Target, a bacterial thioredoxin: MSKFGELIDLNIPVLLDFYTEWNEDSKAMNPVLREVAASMGNKVKVIKIDVDKNSQLAEALRVKTLPTLMIYKSGEMKWRQSGEQDAATLVGILKEYV

Starting antibody Fv, with heavy (HC) and light (LC) chains each numbered sequentially: VH: EVQLVQSGAEVKKPGESLKISCKGSGYTFTDSLLGWVRQMPGKGLEWMGDISAGRGRIYYSEKFKVQVTISADKSISTAYLQWSSLKASDTAMYYCARNGGLLEPDSFYWGQGTLVTVSS VL: DIVMTQTPLSLSVTPGQPASISCRSSQSLNELDVILELHWYLQKPGQSPQLLIYEASKRAEGVPDRFSGSGSGTDFTLKISRVEAEDVGVYYCMQSDKRPYTFGQGTKVEIK

Here is the predicted structure of the unmutated complex.
């Protein structure tokens, strides 16, 4: 099983943030992700994925614009959205899969 | 079977140009990040920069930004490090290194190194 | 830049005895990310660096189980439970969390 396969195959929701170091909208997600992590604690995992290190994965998942956020649980994609999101929205969605 | 094969050792004079290569095999070249690492004689390791050939992105460490050019030729799975005008202080061992992404289970590979000697 | 500081810089070990190498980062490497981008390499005399431990604690393929890694945040440790003659060389920690990626200064391990 690939490292990615292991990361998403959890019984709790996994929030992925696809980013690059050169994108300001991607950087704006950092405080949002900190807030989500603080609010949800051990009920979720928050993982940032650098697309420049993971170009095959980004292509396979058709990540075209950044940031792109995804929620996985038990190996299955439950939700996906491109563009910035706020913490309240993400927490609300994540709670549906806890 | 993943291999990174670097071009052979070079002995050059100050002011000359040089382009060294790192050819990857056993994997899809455009799927990973390839970096260049300098090791000066008797010294530690320094990350010079890297290239994501699949994304068309090149990163330079600030220390090396104006000193070298990093490039790649995807058609032959080869990355390059080049100098337009060598200095004696460029004498070092140069490695290419590939770290696997999240789709690879455990895939970290280094080339054998290219010794560059720039003598006065 | 994230500065990686190794201690000790030199270690002379009686064969069969344990060894421990510390690596400290100037910034946390694991604030939001379950993937811990801290790696350990061994450079044997005359060779390229070879991966020993990735993601702070995972042994690379073919690495003996006498090597173990631990740590999080800013403090990381490589342990060799029983040093053998083949373990001589320079050990480097390396972070790949933020560019520029950086290495520790290296720890030279010798057999006394």
């Amino acid at each position: 099983m690939s490292k990615f396969g292991e990361l998403i195959d959890l019984n709790i929701p996994v929030l992925l943030d696809f980013y690059t170091e050169w994108n300001e909208d991607s950087k704006a997600m950092n405080p949002v992700l900190r807030e989500v992590a603080a609010s949800m604690g051990n009920k979720v995992k928050v993982i940032k994925i650098d697309v420049d290190k993971n170009s095959q994965l980004a292509e396979a998942l058709r990540v075209k614009t950044l940031p792109t956020l995804m929620i996985y649980k038990s190996g299955e994609m439950k939700w996906r959205q491109s563009g910035e999101q706020d913490a309240a929205t993400l927490v609300g969605i994540l709670k549906e899969y806890v | 079977e993943v291999q990174l094969v670097q071009s052979g050792a070079e002995v050059k004079k100050p002011g000359e140009s040089l382009k060294i290569s790192c050819k990857g095999s056993g994997y899809t070249f455009t799927d990973s990040l390839l970096g260049w690492v300098r090791q000066m004689p008797g010294k530690g390791l320094e990350w010079m920069g890297d290239i994501s050939a699949g994304r068309g992105r090149i990163y330079y460490s600030e220390k090396f930004k104006v000193q070298v050019t990093i490039s790649a030729d995807k058609s032959i799975s080869t990355a390059y490090l080049q100098w337009s005008s060598l200095k004696a202080s460029d004498t070092a061992m140069y490695y290419c290194a590939r770290n696997g992404g999240l789709l690879e289970p455990d895939s970290f590979y280094w080339g054998q190194g290219t010794l560059v000697t720039v003598s006065s | 830049d994230i500065v990686m500081t190794q201690t000790p810089l030199s270690l002379s070990v009686t064969p069969g005895q344990p060894a421990s190498i510390s690596c400290r980062s100037s910034q946390s490497l694991n604030e939001l990310d379950v993937i811990l981008e801290l790696h350990w390499y061994l450079q044997k005399p005359g060779q390229s660096p070879q991966l020993l431990i990735y993601e702070a604690s995972k042994r690379a393929e073919g690495v003996p189980d006498r090597f173990s890694g631990s740590g999080s945040g800013t403090d990381f440790t490589l342990k060799i439970s029983r040093v053998e003659a083949e373990d001589v060389g320079v050990y480097y920690c390396m972070q790949s969390d933020k560019r520029p990626y950086t290495f520790g200064q290296g720890t030279k391990v010798e057999i006394k």

All structures and binding outcomes here are computed predictions, with no experiment behind them.

## Mutant 1: LC L32I/D33T

In CDR-L1, LC L32 rests against target L33, R34 and K48, while LC D33 only grazes target V46 to K48. The mutant ranks higher than the start and becomes the template for further changes. LC I32 adds target N30, and LC T33 meets target I47 and hydrogen-bonds to the K48 backbone. LC V34 also gains a backbone bond to target V46, so closer pairing with this strand probably helps.

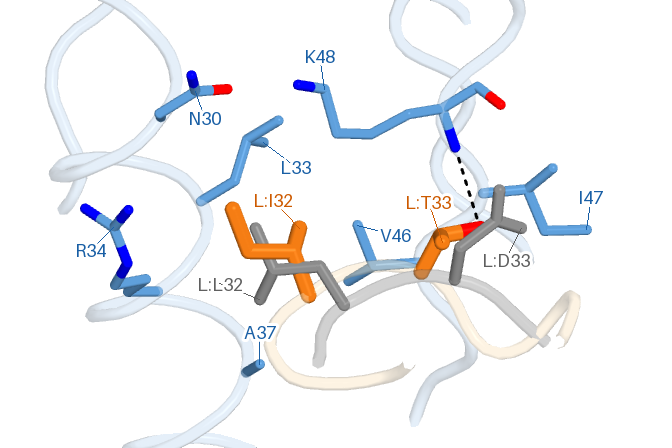
LC L32I/D33T near target N30, L33, R34 and K48, with old side chains gray, new ones orange and target residues blue. Here and below, any dashes link polar atoms that lie close in one sampled model; only those that persist from model to model count as bonds in the text.

## Mutant 2: LC E31D/V34T

LC E31 forms a salt bridge with target R34, and LC V34 lies against target K45 and I47. Predicted binding is essentially unchanged, and the template stays. The shorter aspartate keeps the bridge with less packing, threonine leaves target I47, and LC T33 loses target K48, all at little apparent net cost.

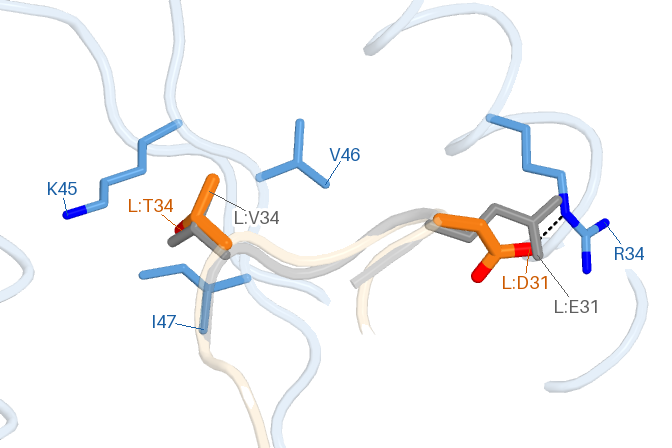
LC E31D/V34T beside target R34, K45, V46 and I47.

## Mutant 3: LC V34T/L36I

LC V34 pairs its backbone with target V46, whereas LC L36 makes no lasting contact. The calculation favors this mutant, which becomes the template. LC T34 and T33 each add a hydrogen bond to the target V46 backbone. LC I36 stays off the target but may shape the loop; since V34T brought no gain alongside E31D, neither change earns sole credit.

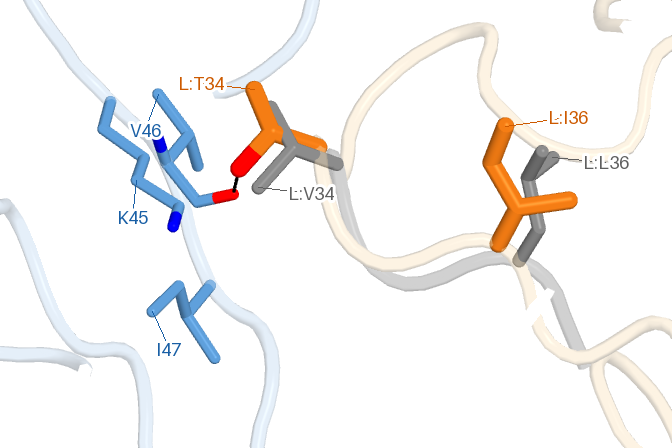
LC V34T/L36I with target K45, V46 and I47.

## Mutant 4: HC L102V, LC I35V

HC L102 in CDR-H3 contacts target L7, I49 and N54, and LC I35 contacts target L7 and I47. Predicted binding is much weaker. HC V102 no longer reaches target I49, and LC V35 loses steady contact, suggesting that the smaller pair underfills this hydrophobic patch.

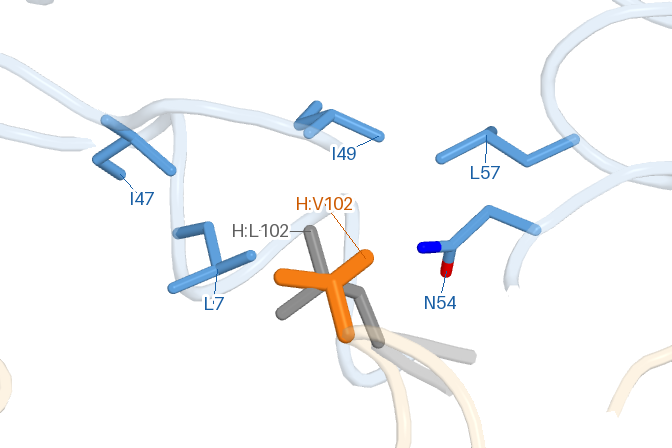
HC L102V among target L7, I49 and N54.

## Mutant 5: HC R55Y, LC T33N/S96D

HC R55 in CDR-H2 covers target V51, D52 and S55, forming a salt bridge with D52. LC T33 bonds to the target V46 and K48 backbones, and the backbone of LC S96 in CDR-L3 bonds to target K53. Together the changes are predicted to boost binding, and all enter the template.

HC Y55 covers the same surface, while HC R57 takes over the bridge to target D52. LC N33 contacts target I47 and K48, keeping the K48 bond. LC D96 adds a salt bridge to target K53, a plausible but unisolated source of the gain.

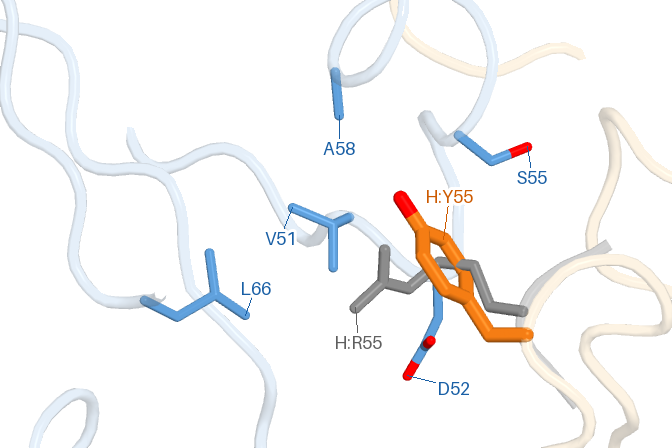
HC R55Y against target V51, D52 and S55.

## Mutant 6: HC S52Y/Y55R, LC N33G

HC S52 and Y55 both touch target D52, and LC N33 holds target I47 and K48. The mutant ranks far lower. HC Y52 hydrogen-bonds to target S55, but HC R55 disengages, HC T30 and L33 lose contacts, and LC G33 scarcely reaches the target. The bulky tyrosine may displace its neighbours while glycine loosens CDR-L1.

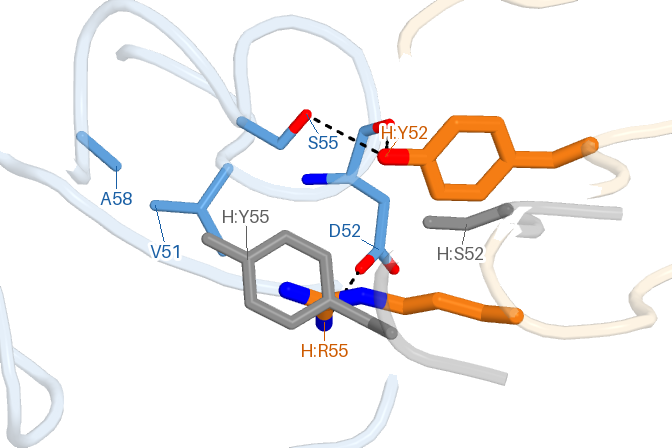
HC S52Y/Y55R near target V51, D52 and S55.

## Mutant 7: HC T30Q/L33V

In CDR-H1, HC T30 bonds through its backbone to target S55, and HC L33 sits against target D52 and K53. The calculation disfavors the pair. Both new residues keep these contacts, but LC E37 loses its salt bridge to target K53, perhaps because valine supports the lysine less well.

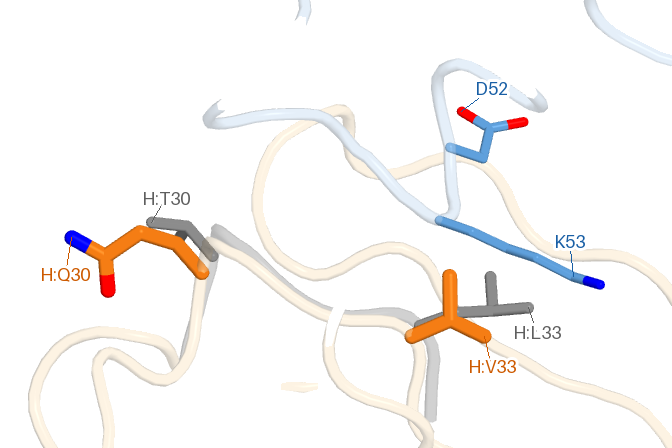
HC T30Q/L33V with target D52 and K53.

## Mutant 8: HC N99W, LC I32Y

HC N99 in CDR-H3 only brushes target K53, while LC I32 contacts target N30, L33, R34 and K48. The mutant ranks about level with the template, which is retained. Tryptophan presses against target K53, and tyrosine hydrogen-bonds to target N30. Packing lost elsewhere, at target K3, K45 and D52, may offset these additions.

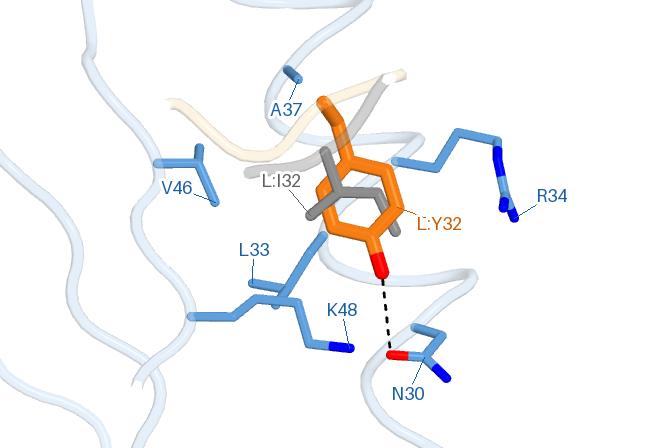
LC I32Y among target N30, L33, R34, V46 and K48.

## Mutant 9: HC L102E, LC I32L/T34V

HC L102 touches target I49 and N54, LC I32 lies on the target helix around L33, and LC T34 bonds twice to target V46. The combination is predicted to diminish binding sharply. LC L32 keeps the same partners, but LC V34 lacks the hydroxyl for one bond. HC E102 forms a salt bridge with target K53 but leaves I49; placing a charge at this hydrophobic site is probably costly.

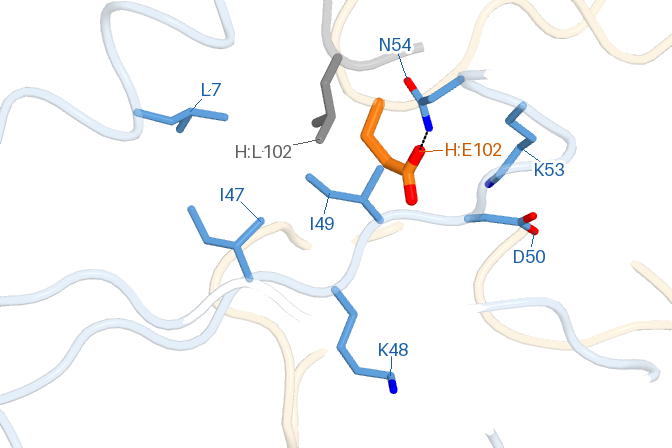
HC L102E near target I49, K53 and N54.

## Mutant 10: HC D31L, LC R99Y

HC D31 contacts target S55 and Q56. LC R99 in CDR-L3 leans on target W22 and forms salt bridges with E21 and D50. Predicted binding is weaker. Leucine extends to target E59, but tyrosine retains only packing against target E21. Removing the positive charge from this acidic patch is the likelier cause.

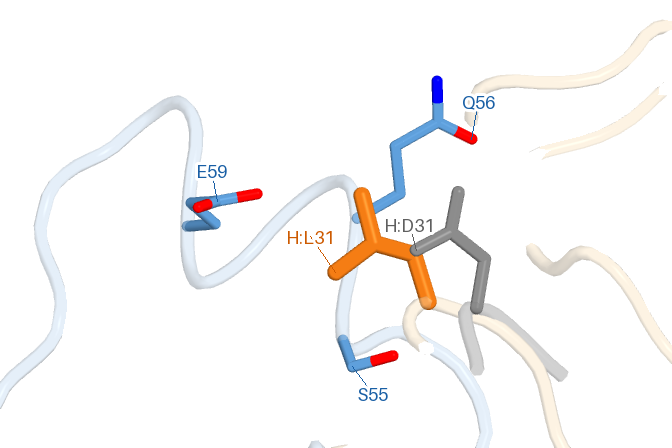
HC D31L beside target S55, Q56 and E59.

## Mutant 11: HC Y55R/R57K, LC N33Y

HC Y55 and R57 both contact target D52, the arginine through a salt bridge, and LC N33 bonds to the target K48 backbone. The calculation strongly disfavors this mutant. The bridge passes to HC R55, leaving HC K57 touching only target W22. LC Y33 trades the strand bond for one to target N30, so its ring may disturb the loop's fit, though the HC changes could also contribute.

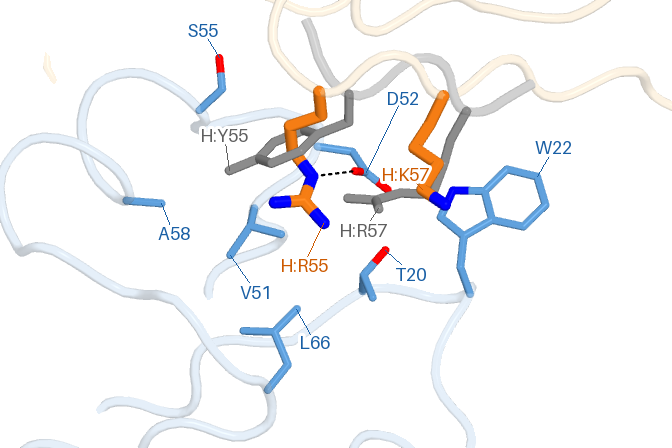
HC Y55R/R57K near target W22, V51, D52 and S55.

## Mutant 12: LC I32L/T34V

LC I32 touches target N30, L33, R34 and K48, and LC T34 engages target K45 and V46. The pair ranks lower. Leucine keeps the same partners, while valine shifts to target I47 and loses one bond to V46, which may explain the decline. Mutant 9 differs only by HC L102E and falls further, implicating that glutamate as an additional penalty.

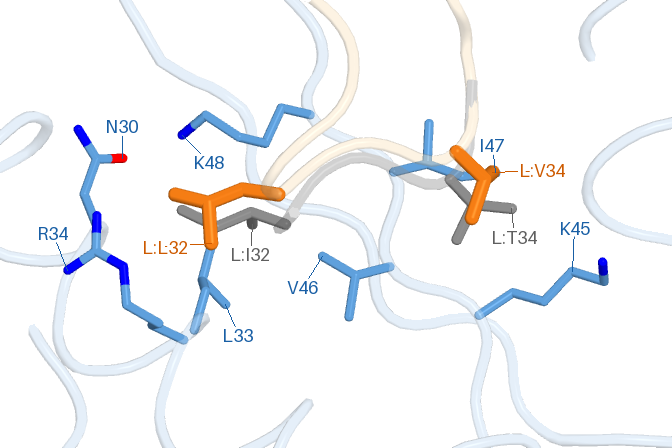
LC I32L/T34V with target L33, R34 and K45 to K48.

## Mutant 13: HC D31R, LC I35L

HC D31 meets target S55 and Q56, and LC I35 spans target L7 and I47. The calculation shows no clear preference, so the template stands. Arginine gains a salt bridge to target E59, while leucine loses target L7. These effects may cancel, or both may be small.

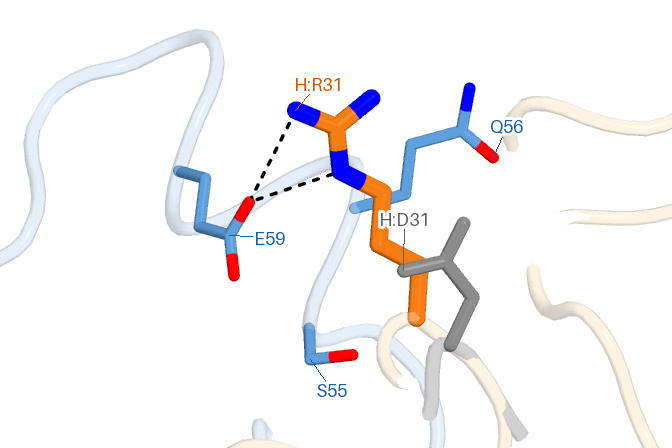
HC D31R beside target S55, Q56 and E59.

## Mutant 14: HC Y55R/L102D, LC I32L

HC Y55 covers target V51, D52 and S55, HC L102 touches target I49 and N54, and LC I32 sits around target L33. Predicted binding is far weaker. HC R55 adds a salt bridge to target D52 and LC L32 keeps its partners, but HC D102 retains only a backbone bond to target N54. Lost hydrophobic packing is again a likely contributor.

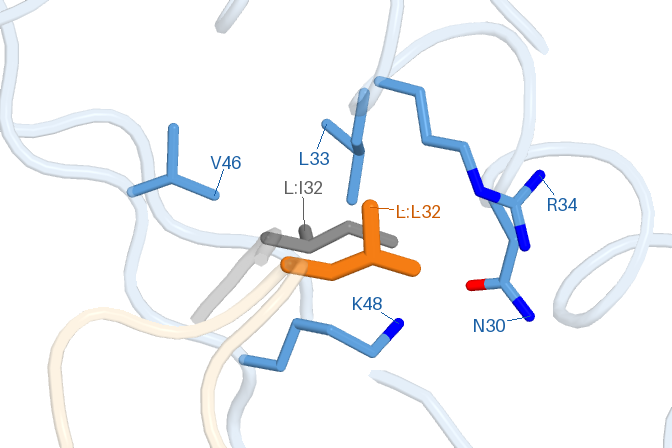
LC I32L among target N30, L33, R34 and K48.

## Mutant 15: HC D31K/L102E

HC D31 lies against target Q56, and HC L102 against target I49 and N54. The changes are predicted to diminish binding. Lysine forms a salt bridge with target E59, but glutamate touches only target L57, and HC L103 loses target Q56 and L57. Disturbed CDR-H3 packing appears to outweigh the new bridge.

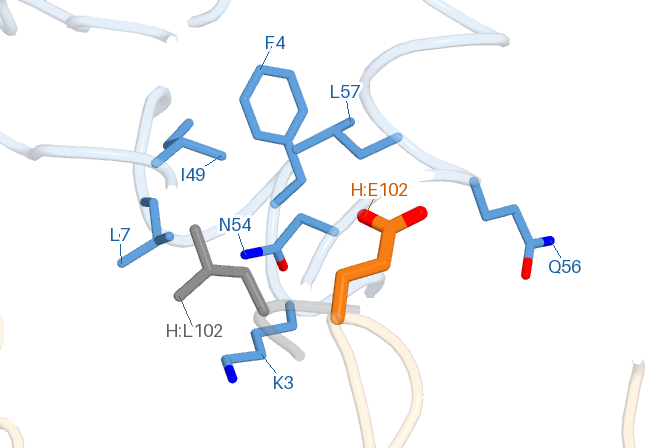
HC L102E near target I49, N54, Q56 and L57.

## Mutant 16: HC S52D/L103R, LC Y101F

HC S52 touches target D52, HC L103 rests on target Q56 and L57, and LC Y101 in CDR-L3 skims target E21, D50 and K53. The mutant ranks much lower. The partners change little, but HC D52 now faces a like charge on target D52, and HC R103 brings a charge beside target L57. Both are plausible penalties.

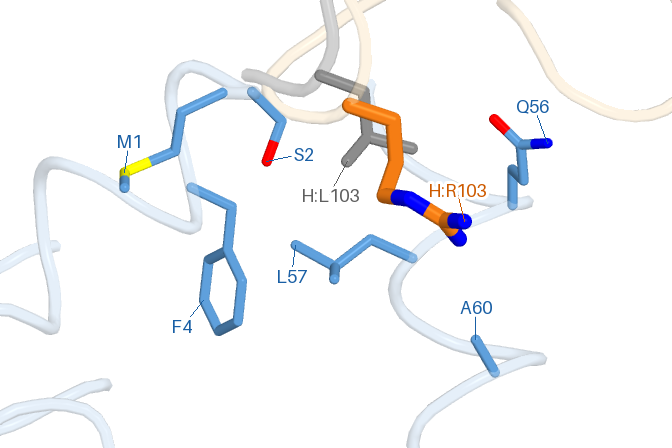
HC L103R near target F4, Q56 and L57.

## Final design and target preferences

The best design is mutant 5, which carries HC R55Y and LC L32I/D33N/V34T/L36I/S96D. It ranks far higher than the start, and its interface is predicted with confidence.

Final sequence: VH: EVQLVQSGAEVKKPGESLKISCKGSGYTFTDSLLGWVRQMPGKGLEWMGDISAGYGRIYYSEKFKVQVTISADKSISTAYLQWSSLKASDTAMYYCARNGGLLEPDSFYWGQGTLVTVSS VL: DIVMTQTPLSLSVTPGQPASISCRSSQSLNEINTIIELHWYLQKPGQSPQLLIYEASKRAEGVPDRFSGSGSGTDFTLKISRVEAEDVGVYYCMQDDKRPYTFGQGTKVEIK

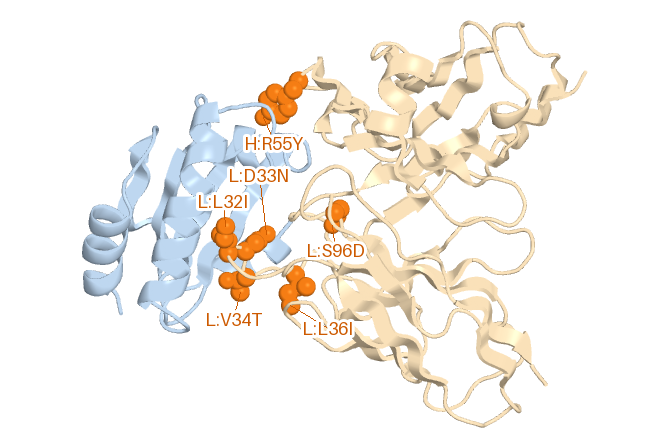
The final complex, with the target pale blue, the binder pale orange and side chains that differ from the start as orange spheres.

The predictions favor a CDR-L1 that hydrogen-bonds to the target V46 and K48 backbones through small polar residues, LC N33 and T34, flanked by hydrophobic LC I32 and I35. They also favor leucines at HC 102 and 103 against target I49 and L57, and a small neutral residue at HC 52 near HC L33 and Y55. Complementary charges complete the modelled interface: LC E37 and D96 for target K53, LC R99 for target E21 and D50, HC R57 for target D52, and an acid at LC 31 for target R34.

Although the changes come in groups, the calculations argue against shortening HC L102, charging either CDR-H3 leucine, placing bulk or an acid at HC 52, using glycine or tyrosine at LC 33, and removing the charge of LC R99. An extra salt bridge to target E59 brings no net predicted gain in either mutant that has one.